Nanobody mutations against a cupin domain-containing protein

The target is a cupin domain-containing protein from Betaproteobacteria.

Target sequence: MVRRIVTIDNDQDRSFALADDHLQNPLLDPARPGFFRQKIWLTDSSPAVIHDLAWIDDVPELLEPLAGGSIFHIYQFPPDRVWLENIDAKKIASFYKSVNAEHAMQTEQNLHPYLQKTQTLDLCVILKGEISLILDKETVVLHEGDTVVQRATRHAWSNHSSTPCVIAISSHCAK

Starting nanobody, numbered sequentially like the target: DVQLVESGGGLVQPGGSLRLSCAASESIASFKSMAWYRQGPGEQRELVAVIHIDGITWYADSVKGRFTISRDNAKNMVYLLMSNLRPEDTAVYYCNRDLRPPWGQGTQVTVSS

Here is the predicted structure of the unmutated complex.
Amino acid sequence: MVRRIVTIDNDQDRSFALADDHLQNPLLDPARPGFFRQKIWLTDSSPAVIHDLAWIDDVPELLEPLAGGSIFHIYQFPPDRVWLENIDAKKIASFYKSVNAEHAMQTEQNLHPYLQKTQTLDLCVILKGEISLILDKETVVLHEGDTVVQRATRHAWSNHSSTPCVIAISSHCAK
Amino acid sequence: DVQLVESGGGLVQPGGSLRLSCAASESIASFKSMAWYRQGPGEQRELVAVIHIDGITWYADSVKGRFTISRDNAKNMVYLLMSNLRPEDTAVYYCNRDLRPPWGQGTQVTVSS
């Protein structure tokens, strides 16, 4: 469970917590037991508008942010070996359809079942465990505390380890 | 999960008053914040008022001086007292804790002459 604190100012310009709770009901992928994605926050413009601010739950689960906006997620990736034997193209497509991102699937080079390309600038940090970033020309092994700037390129997250990996990703709409 | 049920909405003339109630299914005493939100026709849901566990309050500029949020921990109730109501206050009003889904059905407030 991911704890989220949301701050606000009172009438005397003194800040406090509007929300301090453990988030519920992350997005799951039935094809990858142990996968989850928890939406933390999103913006619908750049510069961000500080909205009065219940609408985040009304926005559907998306892989790519709203135009001009961003989405901040916490991901958990289970070890690939947990699901790899039973994966097929239909299950992969079902996941991408559930996040309105079938266009992001990259099927021509079979580097990884979840190879994708999004029109986003992604700022990533490994929070727990280890994972490999699969690129066309190389694979990069990442550990806790490592950072990635994903610049709208083909990539996949492949967990070759025996434990779940947790990654924070801020995805920004890109041109 | 805590169930929050809004009530007390209705039709009221401009300048009138209503008190909205939010009944919780279990103790609210430990909730960091309780809040009222509203969603007008074709609009996004917006924050109206917040009451923090320490009693600190916040109000949107559009309702300052007209609305008062309060909580009664003994009754597991949160209230929104609305005074000097205006047509632009017409909306479905929701209460919530800590921005935690799911949202309730809300209570309709209609301000019309």

Every structure and every effect on binding described here is a model's estimate, plausible perhaps, but not measured.

Trial 1. What does I56L do in the binder's CDR2?

Prediction: The modelled interface improves. The starting design has no reliable placement on the target, whereas the mutant settles with L56 against target F16. Leucine branches farther from the backbone than isoleucine, which may let it fit the aromatic ring better. This design becomes the template, the one on which further mutations are made and against which they are judged.

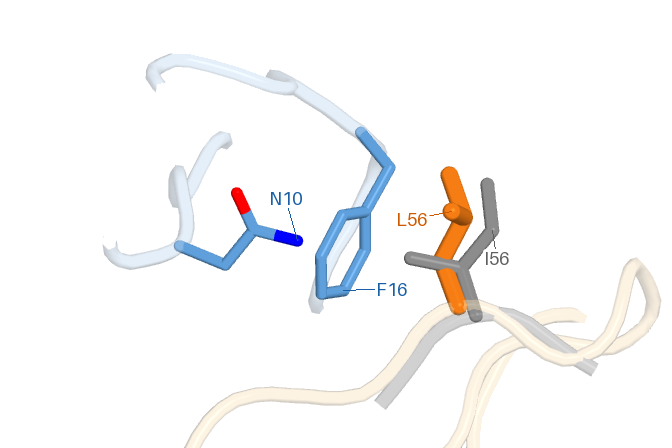
I56L near target N10 and F16, with the old side chain gray, the new one orange and target residues blue. Throughout, dashed lines are the polar contacts of just the one model drawn; only those that persist from model to model count as bonds in the text.

Trial 2. How does R97Y, in the binder's CDR3, fare?

Prediction: It is strongly disfavored by the calculation. R97 forms a salt bridge with target D21, and with tyrosine the model cannot place the binder with confidence. A neutral ring cannot supply the positive charge, which suggests that this ion pair is an anchor. R97 stays.

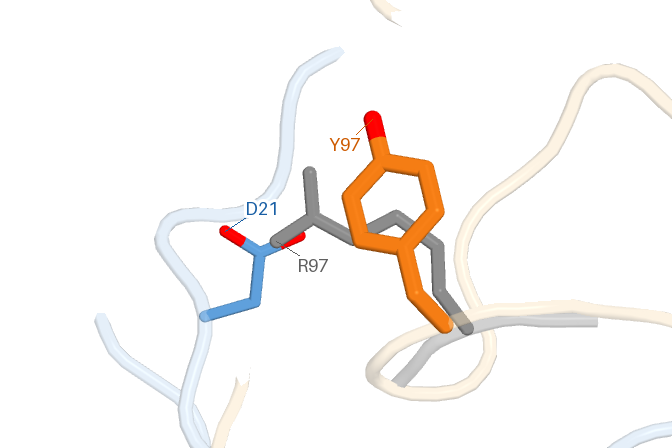
R97Y beside target D21.

Trial 3. What follows from H52M in the binder's CDR2?

Prediction: The modelled interface deteriorates sharply. H52 lies against target F16, but the methionine variant has no dependable binding position. A flexible chain may be a poor substitute for a compact, flat ring here. The template keeps H52.

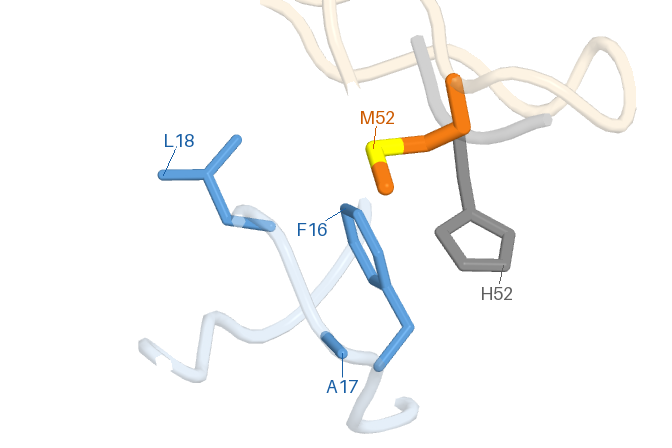
H52M with target F16, A17 and L18.

Trial 4. And H52F, at the same binder position?

Prediction: This is also far inferior by the score, and is dropped. The packing of H52 on target F16 again gives way to an uncertain placement, so an aromatic ring alone is not enough. Histidine's smaller size or its polar nitrogens may matter, though the contacts do not say which.

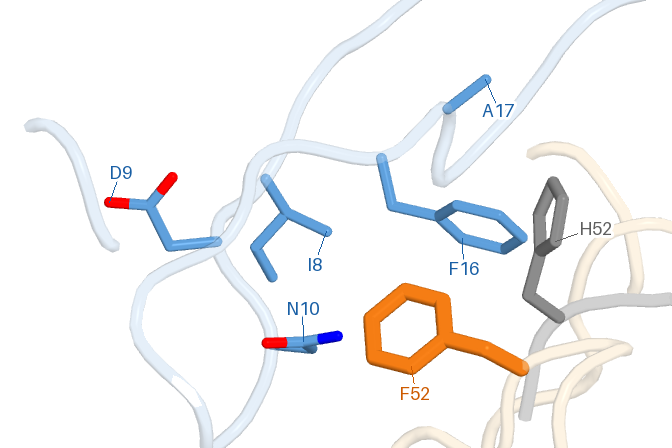
H52F with target I8, D9, N10, F16 and A17.

Trial 5. What is the effect of S33Q in the binder's CDR1?

Prediction: The predicted effect is strongly negative. S33 hydrogen-bonds to the backbone of target A17 and rests against target L18, while glutamine leaves the docking unresolved. It can form hydrogen bonds too, but is probably too long for a spot so close to the target's main chain. S33 is retained.

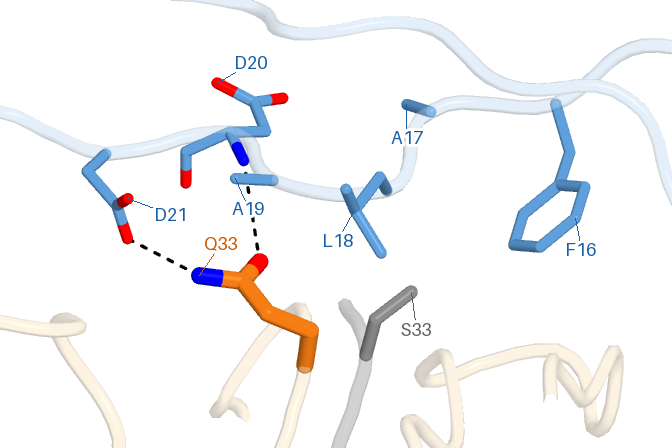
S33Q alongside target residues F16 through D21.

Trial 6. How does the binder respond to D98E in CDR3?

Prediction: The mutation is predicted to destabilize the complex. D98 touches target A19 and D21 and hydrogen-bonds to the backbone of target D20, although its charge sits close to the like charge of D21. With glutamate, no trustworthy arrangement emerges. The longer side chain may spoil the hydrogen bond while keeping the repulsion. The template is unchanged.

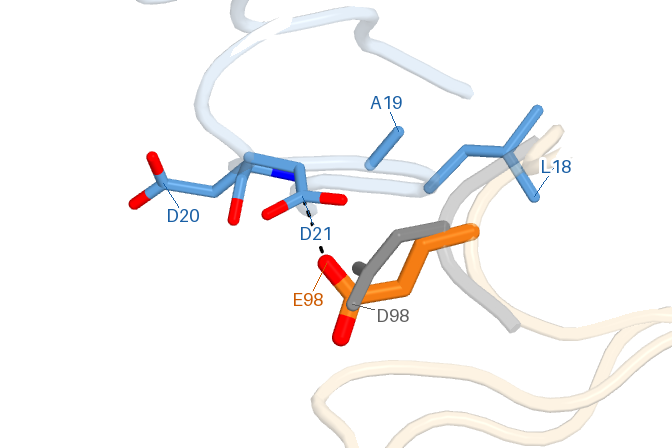
D98E with target L18, A19, D20 and D21.

Trial 7. What happens with L56V in the binder's CDR2?

Prediction: The calculation heavily disfavors it. L56 contacts target F16, and valine makes the placement uncertain, as it was with isoleucine. Both branch right next to the backbone, and valine is also shorter, so leucine's shape seems to count for more than hydrophobicity alone. L56 remains.

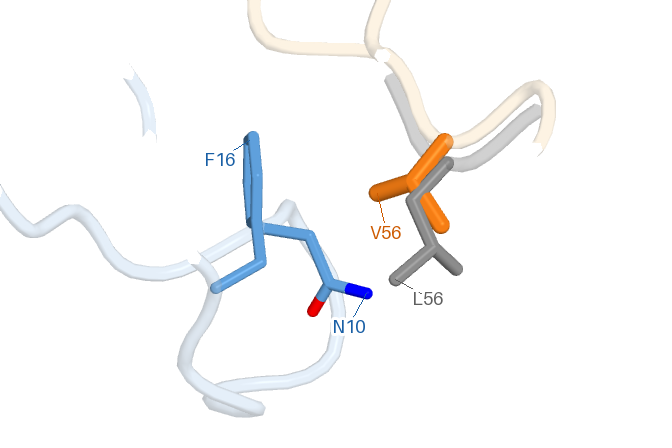
L56V near target N10 and F16.

Trial 8. Where does S33Y, in the binder's CDR1, lead?

Prediction: The design is much inferior by the score. Serine's hydrogen bond to the target A17 backbone and its contact with target L18 give way to an ill-defined complex. Tyrosine retains a hydroxyl, but at the far end of a bulky ring that probably has no room here. It is not kept.

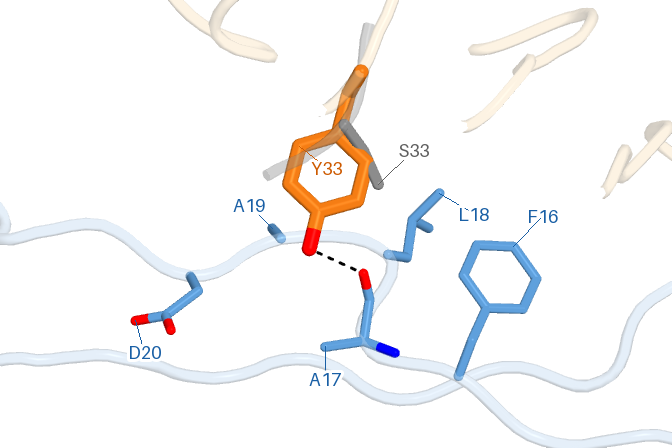
S33Y alongside target residues F16 through D20.

Trial 9. What does L99D do in the binder's CDR3?

Prediction: It is predicted to destabilize the complex severely. L99 nestles among target V6, L18, A19 and W41, and with aspartate the model finds no convincing fit. Burying a charge among these nonpolar side chains would cost it its surrounding water with little in return. The template keeps L99.

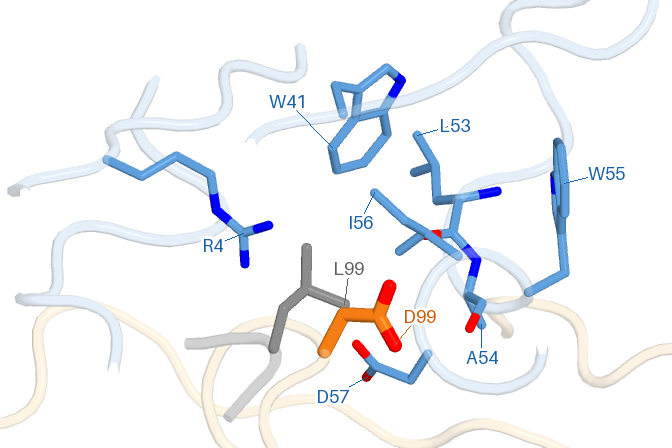
L99D, overlaid on the template's pose, with target R4, W41 and L53 through D57.

Trial 10. How does D98G, in the binder's CDR3, compare?

Prediction: It is favored by the calculation. Glycine only grazes target L18 and A19, giving up aspartate's contact with target D21 and its hydrogen bond to the target D20 backbone, but also removing the like-charge pairing with D21. Elsewhere, binder L56 gains target R14, binder L99 loses target V6 and L18, and binder D61 is no longer near the like-charged target D11.

Relief of repulsion, or a more flexible loop, may outweigh the lost contacts. The template now carries I56L/D98G.

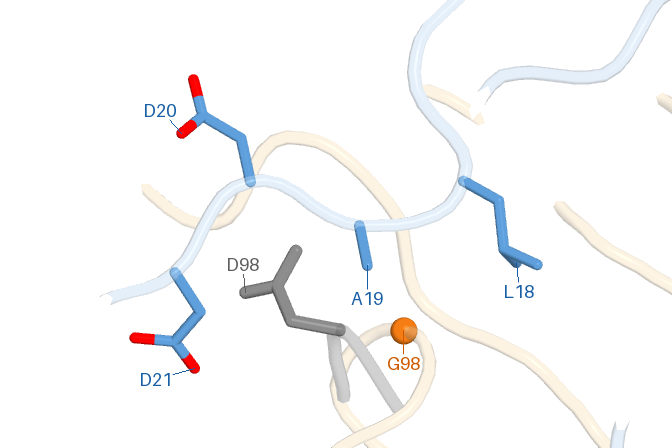
D98G with target L18, A19, D20 and D21.

Trial 11. What comes of W58Y in the binder's CDR2?

Prediction: The score is essentially unchanged. W58 lies on target I8 and hydrogen-bonds to the backbone of target D9. Tyrosine keeps I8 and adds target N10 but lacks that bond, and binder L47 loses contact with target L18. The gains and losses apparently balance, and W58 stays in the template.

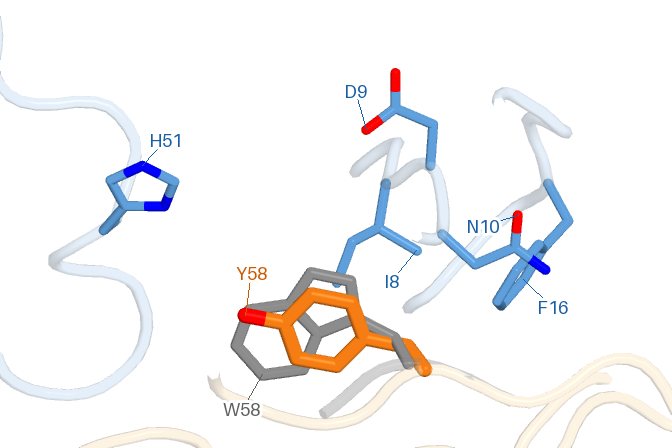
W58Y with target I8, D9, N10, F16 and H51.

Trial 12. What about L99R in the binder's CDR3?

Prediction: The modelled interface deteriorates greatly. In this template, L99 leans on target W41 and its backbone hydrogen-bonds to target R4. With arginine, the binder's position becomes doubtful. Both charges have now fared badly, consistent with a largely nonpolar site, and nearby target R4 may also repel arginine. The mutation is discarded.

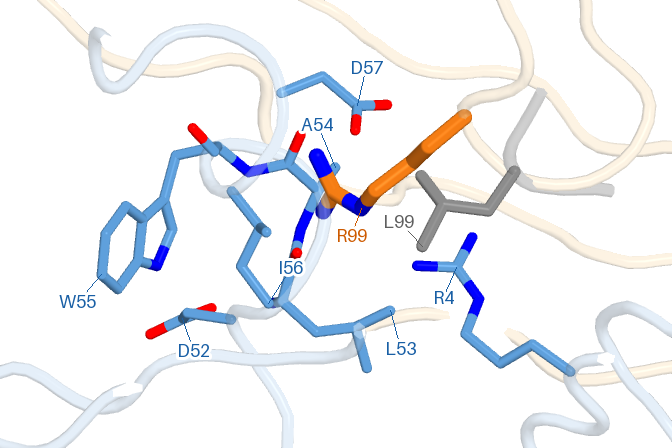
L99R, overlaid on the template's pose, with target R4 and D52 through D57.

Trial 13. How does P101S play out in the binder's CDR3?

Prediction: The predicted effect is positive. Proline simply rests against target D57, whereas serine hydrogen-bonds to it. Binder K32 also gains contact with target A17, while binder L56 loses target R14. A hydroxyl is a natural partner for a carboxylate, and removing proline's ring may also relax the loop. The template becomes I56L/D98G/P101S.

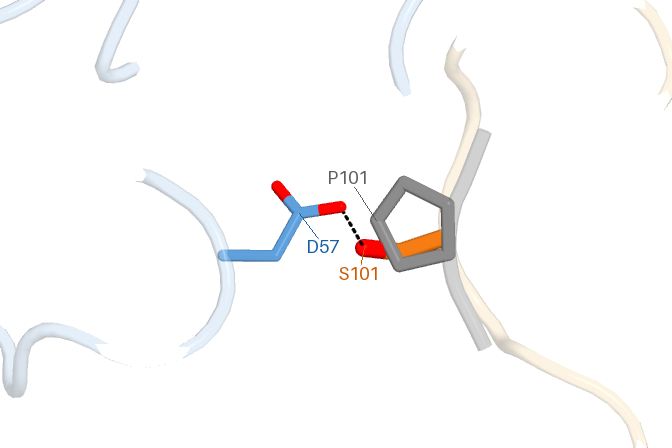
P101S beside target D57.

Trial 14. What does the reversion G98D do in the binder's CDR3?

Prediction: It is inferior by the score. Where glycine just brushes target L18 and A19, aspartate again contacts target A19 and D21 and hydrogen-bonds to the target D20 backbone. Binder L99 regains target V6, L18 and A19 but loses its backbone bond to target R4, and binder R100 loses contact with target D21.

Added contacts need not mean a better design. Glycine may let its neighbors sit more favorably while keeping an acid away from this acidic stretch. G98 stays.

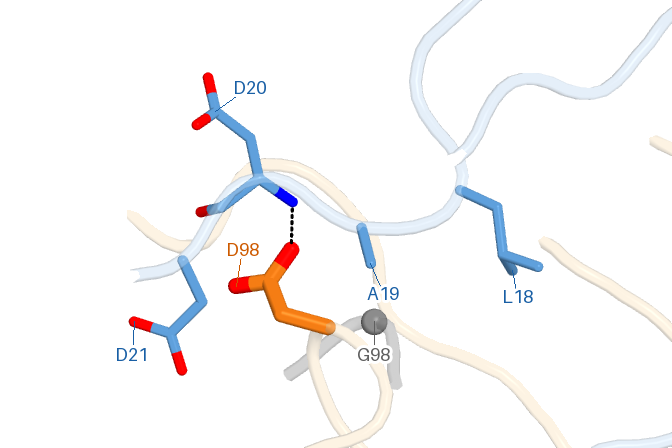
G98D with target L18, A19, D20 and D21.

Trial 15. What is the result of S33R in the binder's CDR1?

Prediction: The calculation disfavors it by a wide margin. Serine's hold on the target A17 backbone and on target L18 is replaced by a placement the model cannot pin down. Although target D20 is nearby, arginine's bulk seems to outweigh any attraction, in line with glutamine and tyrosine. The template keeps serine.

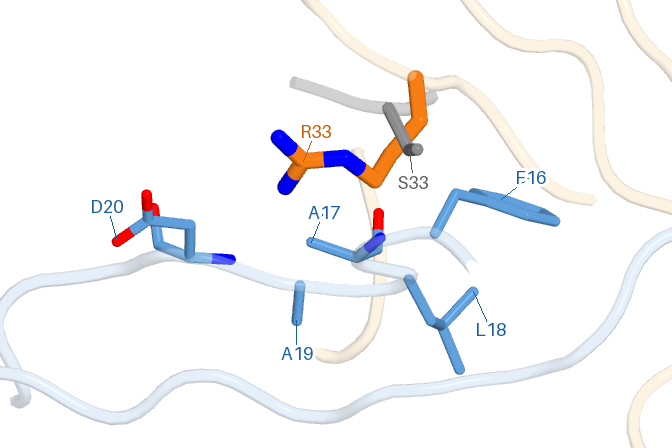
S33R alongside target residues F16 through D20.

Trial 16. And S33P, at that same binder position?

Prediction: The predicted effect is again strongly negative. Proline still touches target L18 but cannot donate the hydrogen bond to the target A17 backbone. Binder K32 loses its contact with target A17 and its salt bridge with target D20, though it also leaves the like-charged target R3. Small size alone appears insufficient, and proline may distort the loop as well. S33 remains.

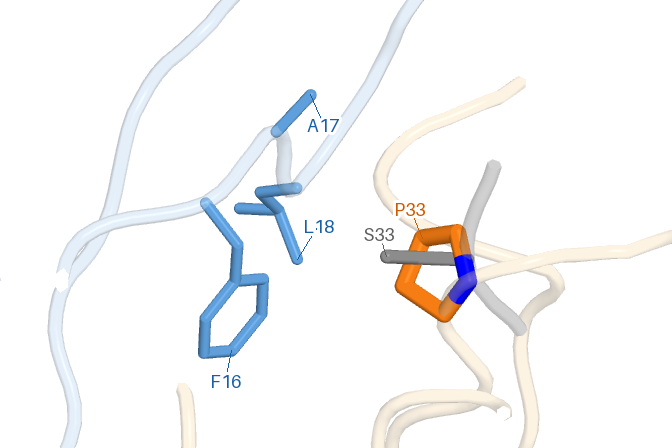
S33P with target F16, A17 and L18.

Trial 17. How does L99N fare in the binder's CDR3?

Prediction: The modelled interface deteriorates. Asparagine keeps the backbone bond to target R4, adds hydrogen bonds to R4 and the target L53 backbone, and touches target L18, but loses leucine's packing on target W41. Binder R100 gains a bond to the target H22 backbone, while binder T57 loses its backbone bond to target N10. The new polar contacts apparently do not repay the lost hydrophobic one, and L99 is kept.

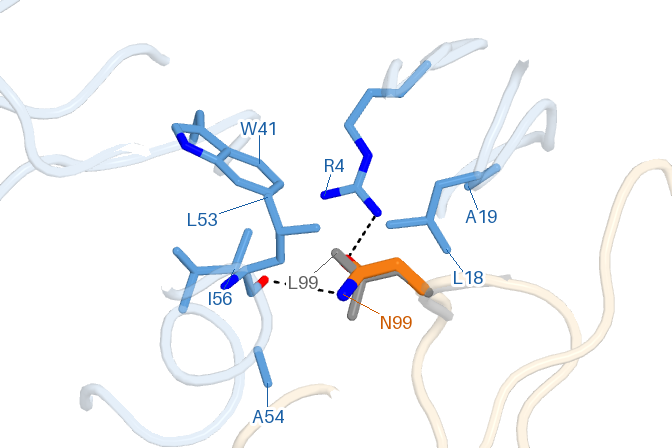
L99N with target R4, L18, A19, W41, L53, A54 and I56.

Trial 18. What does W58R do in the binder's CDR2?

Prediction: It is predicted to stabilize the complex. In this template, W58 only packs against target I8. Arginine preserves that contact and adds both a salt bridge with target D9 and a hydrogen bond to its backbone. Binder R100 gains a bond to the target H22 backbone and binder W103 reaches target A54, while binder L47 loses target L18 and binder T57 loses its backbone bond to target N10.

Arginine probably suits this spot because its hydrocarbon stem can cover I8 while its charged tip meets D9. The mutation is carried forward.

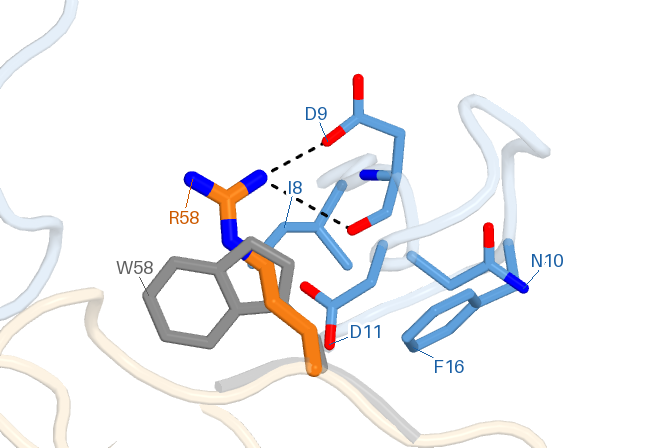
W58R with target I8, D9, N10, D11 and F16.

The best design overall carries I56L/W58R/D98G/P101S. It is far superior to the start by the score, and its interface is modelled with confidence.

Final nanobody: DVQLVESGGGLVQPGGSLRLSCAASESIASFKSMAWYRQGPGEQRELVAVIHIDGLTRYADSVKGRFTISRDNAKNMVYLLMSNLRPEDTAVYYCNRGLRSPWGQGTQVTVSS

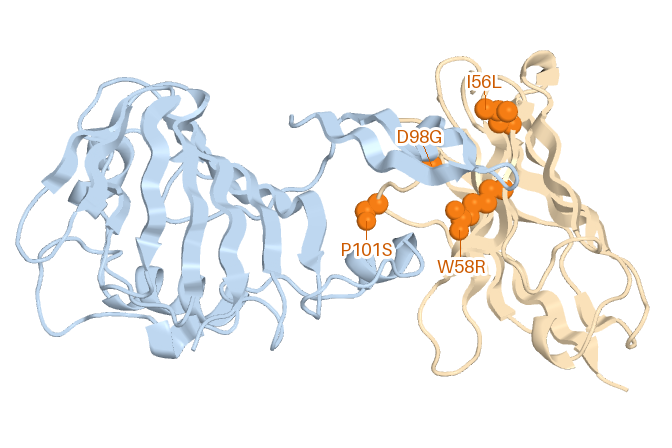
The final complex, with the target pale blue, the binder pale orange and side chains that differ from the start shown as orange spheres.

The predictions favor a binder that meets this target's acidic residues with positive charge. Binder R97 and R100 pair with target D21, R58 with target D9, K32 with target D20, and framework residues K64 and R45 with target D11 and D58, respectively. Of these binder positions, only 58 and 97 are tested by mutation.

Between those charges, the calculation favors closely fitted packing. Target F16 is covered by binder V50, H52 and L56, with histidine preferred at 52 and leucine at 56. Binder position 33 calls for serine, a small hydrogen-bond donor against the target A17 backbone. Binder position 99 calls for leucine against target W41 and A54, and binder Y37 and W103 also touch A54. Glycine is favored at binder position 98 and serine at 101, although in the final model it is binder W103 that hydrogen-bonds to target D57.

The predictions argue against bulk or proline at binder position 33, methionine or phenylalanine at 52, isoleucine or valine at 56, loss of the positive charge at 97, an acid at 98, and charged or polar replacements at 99.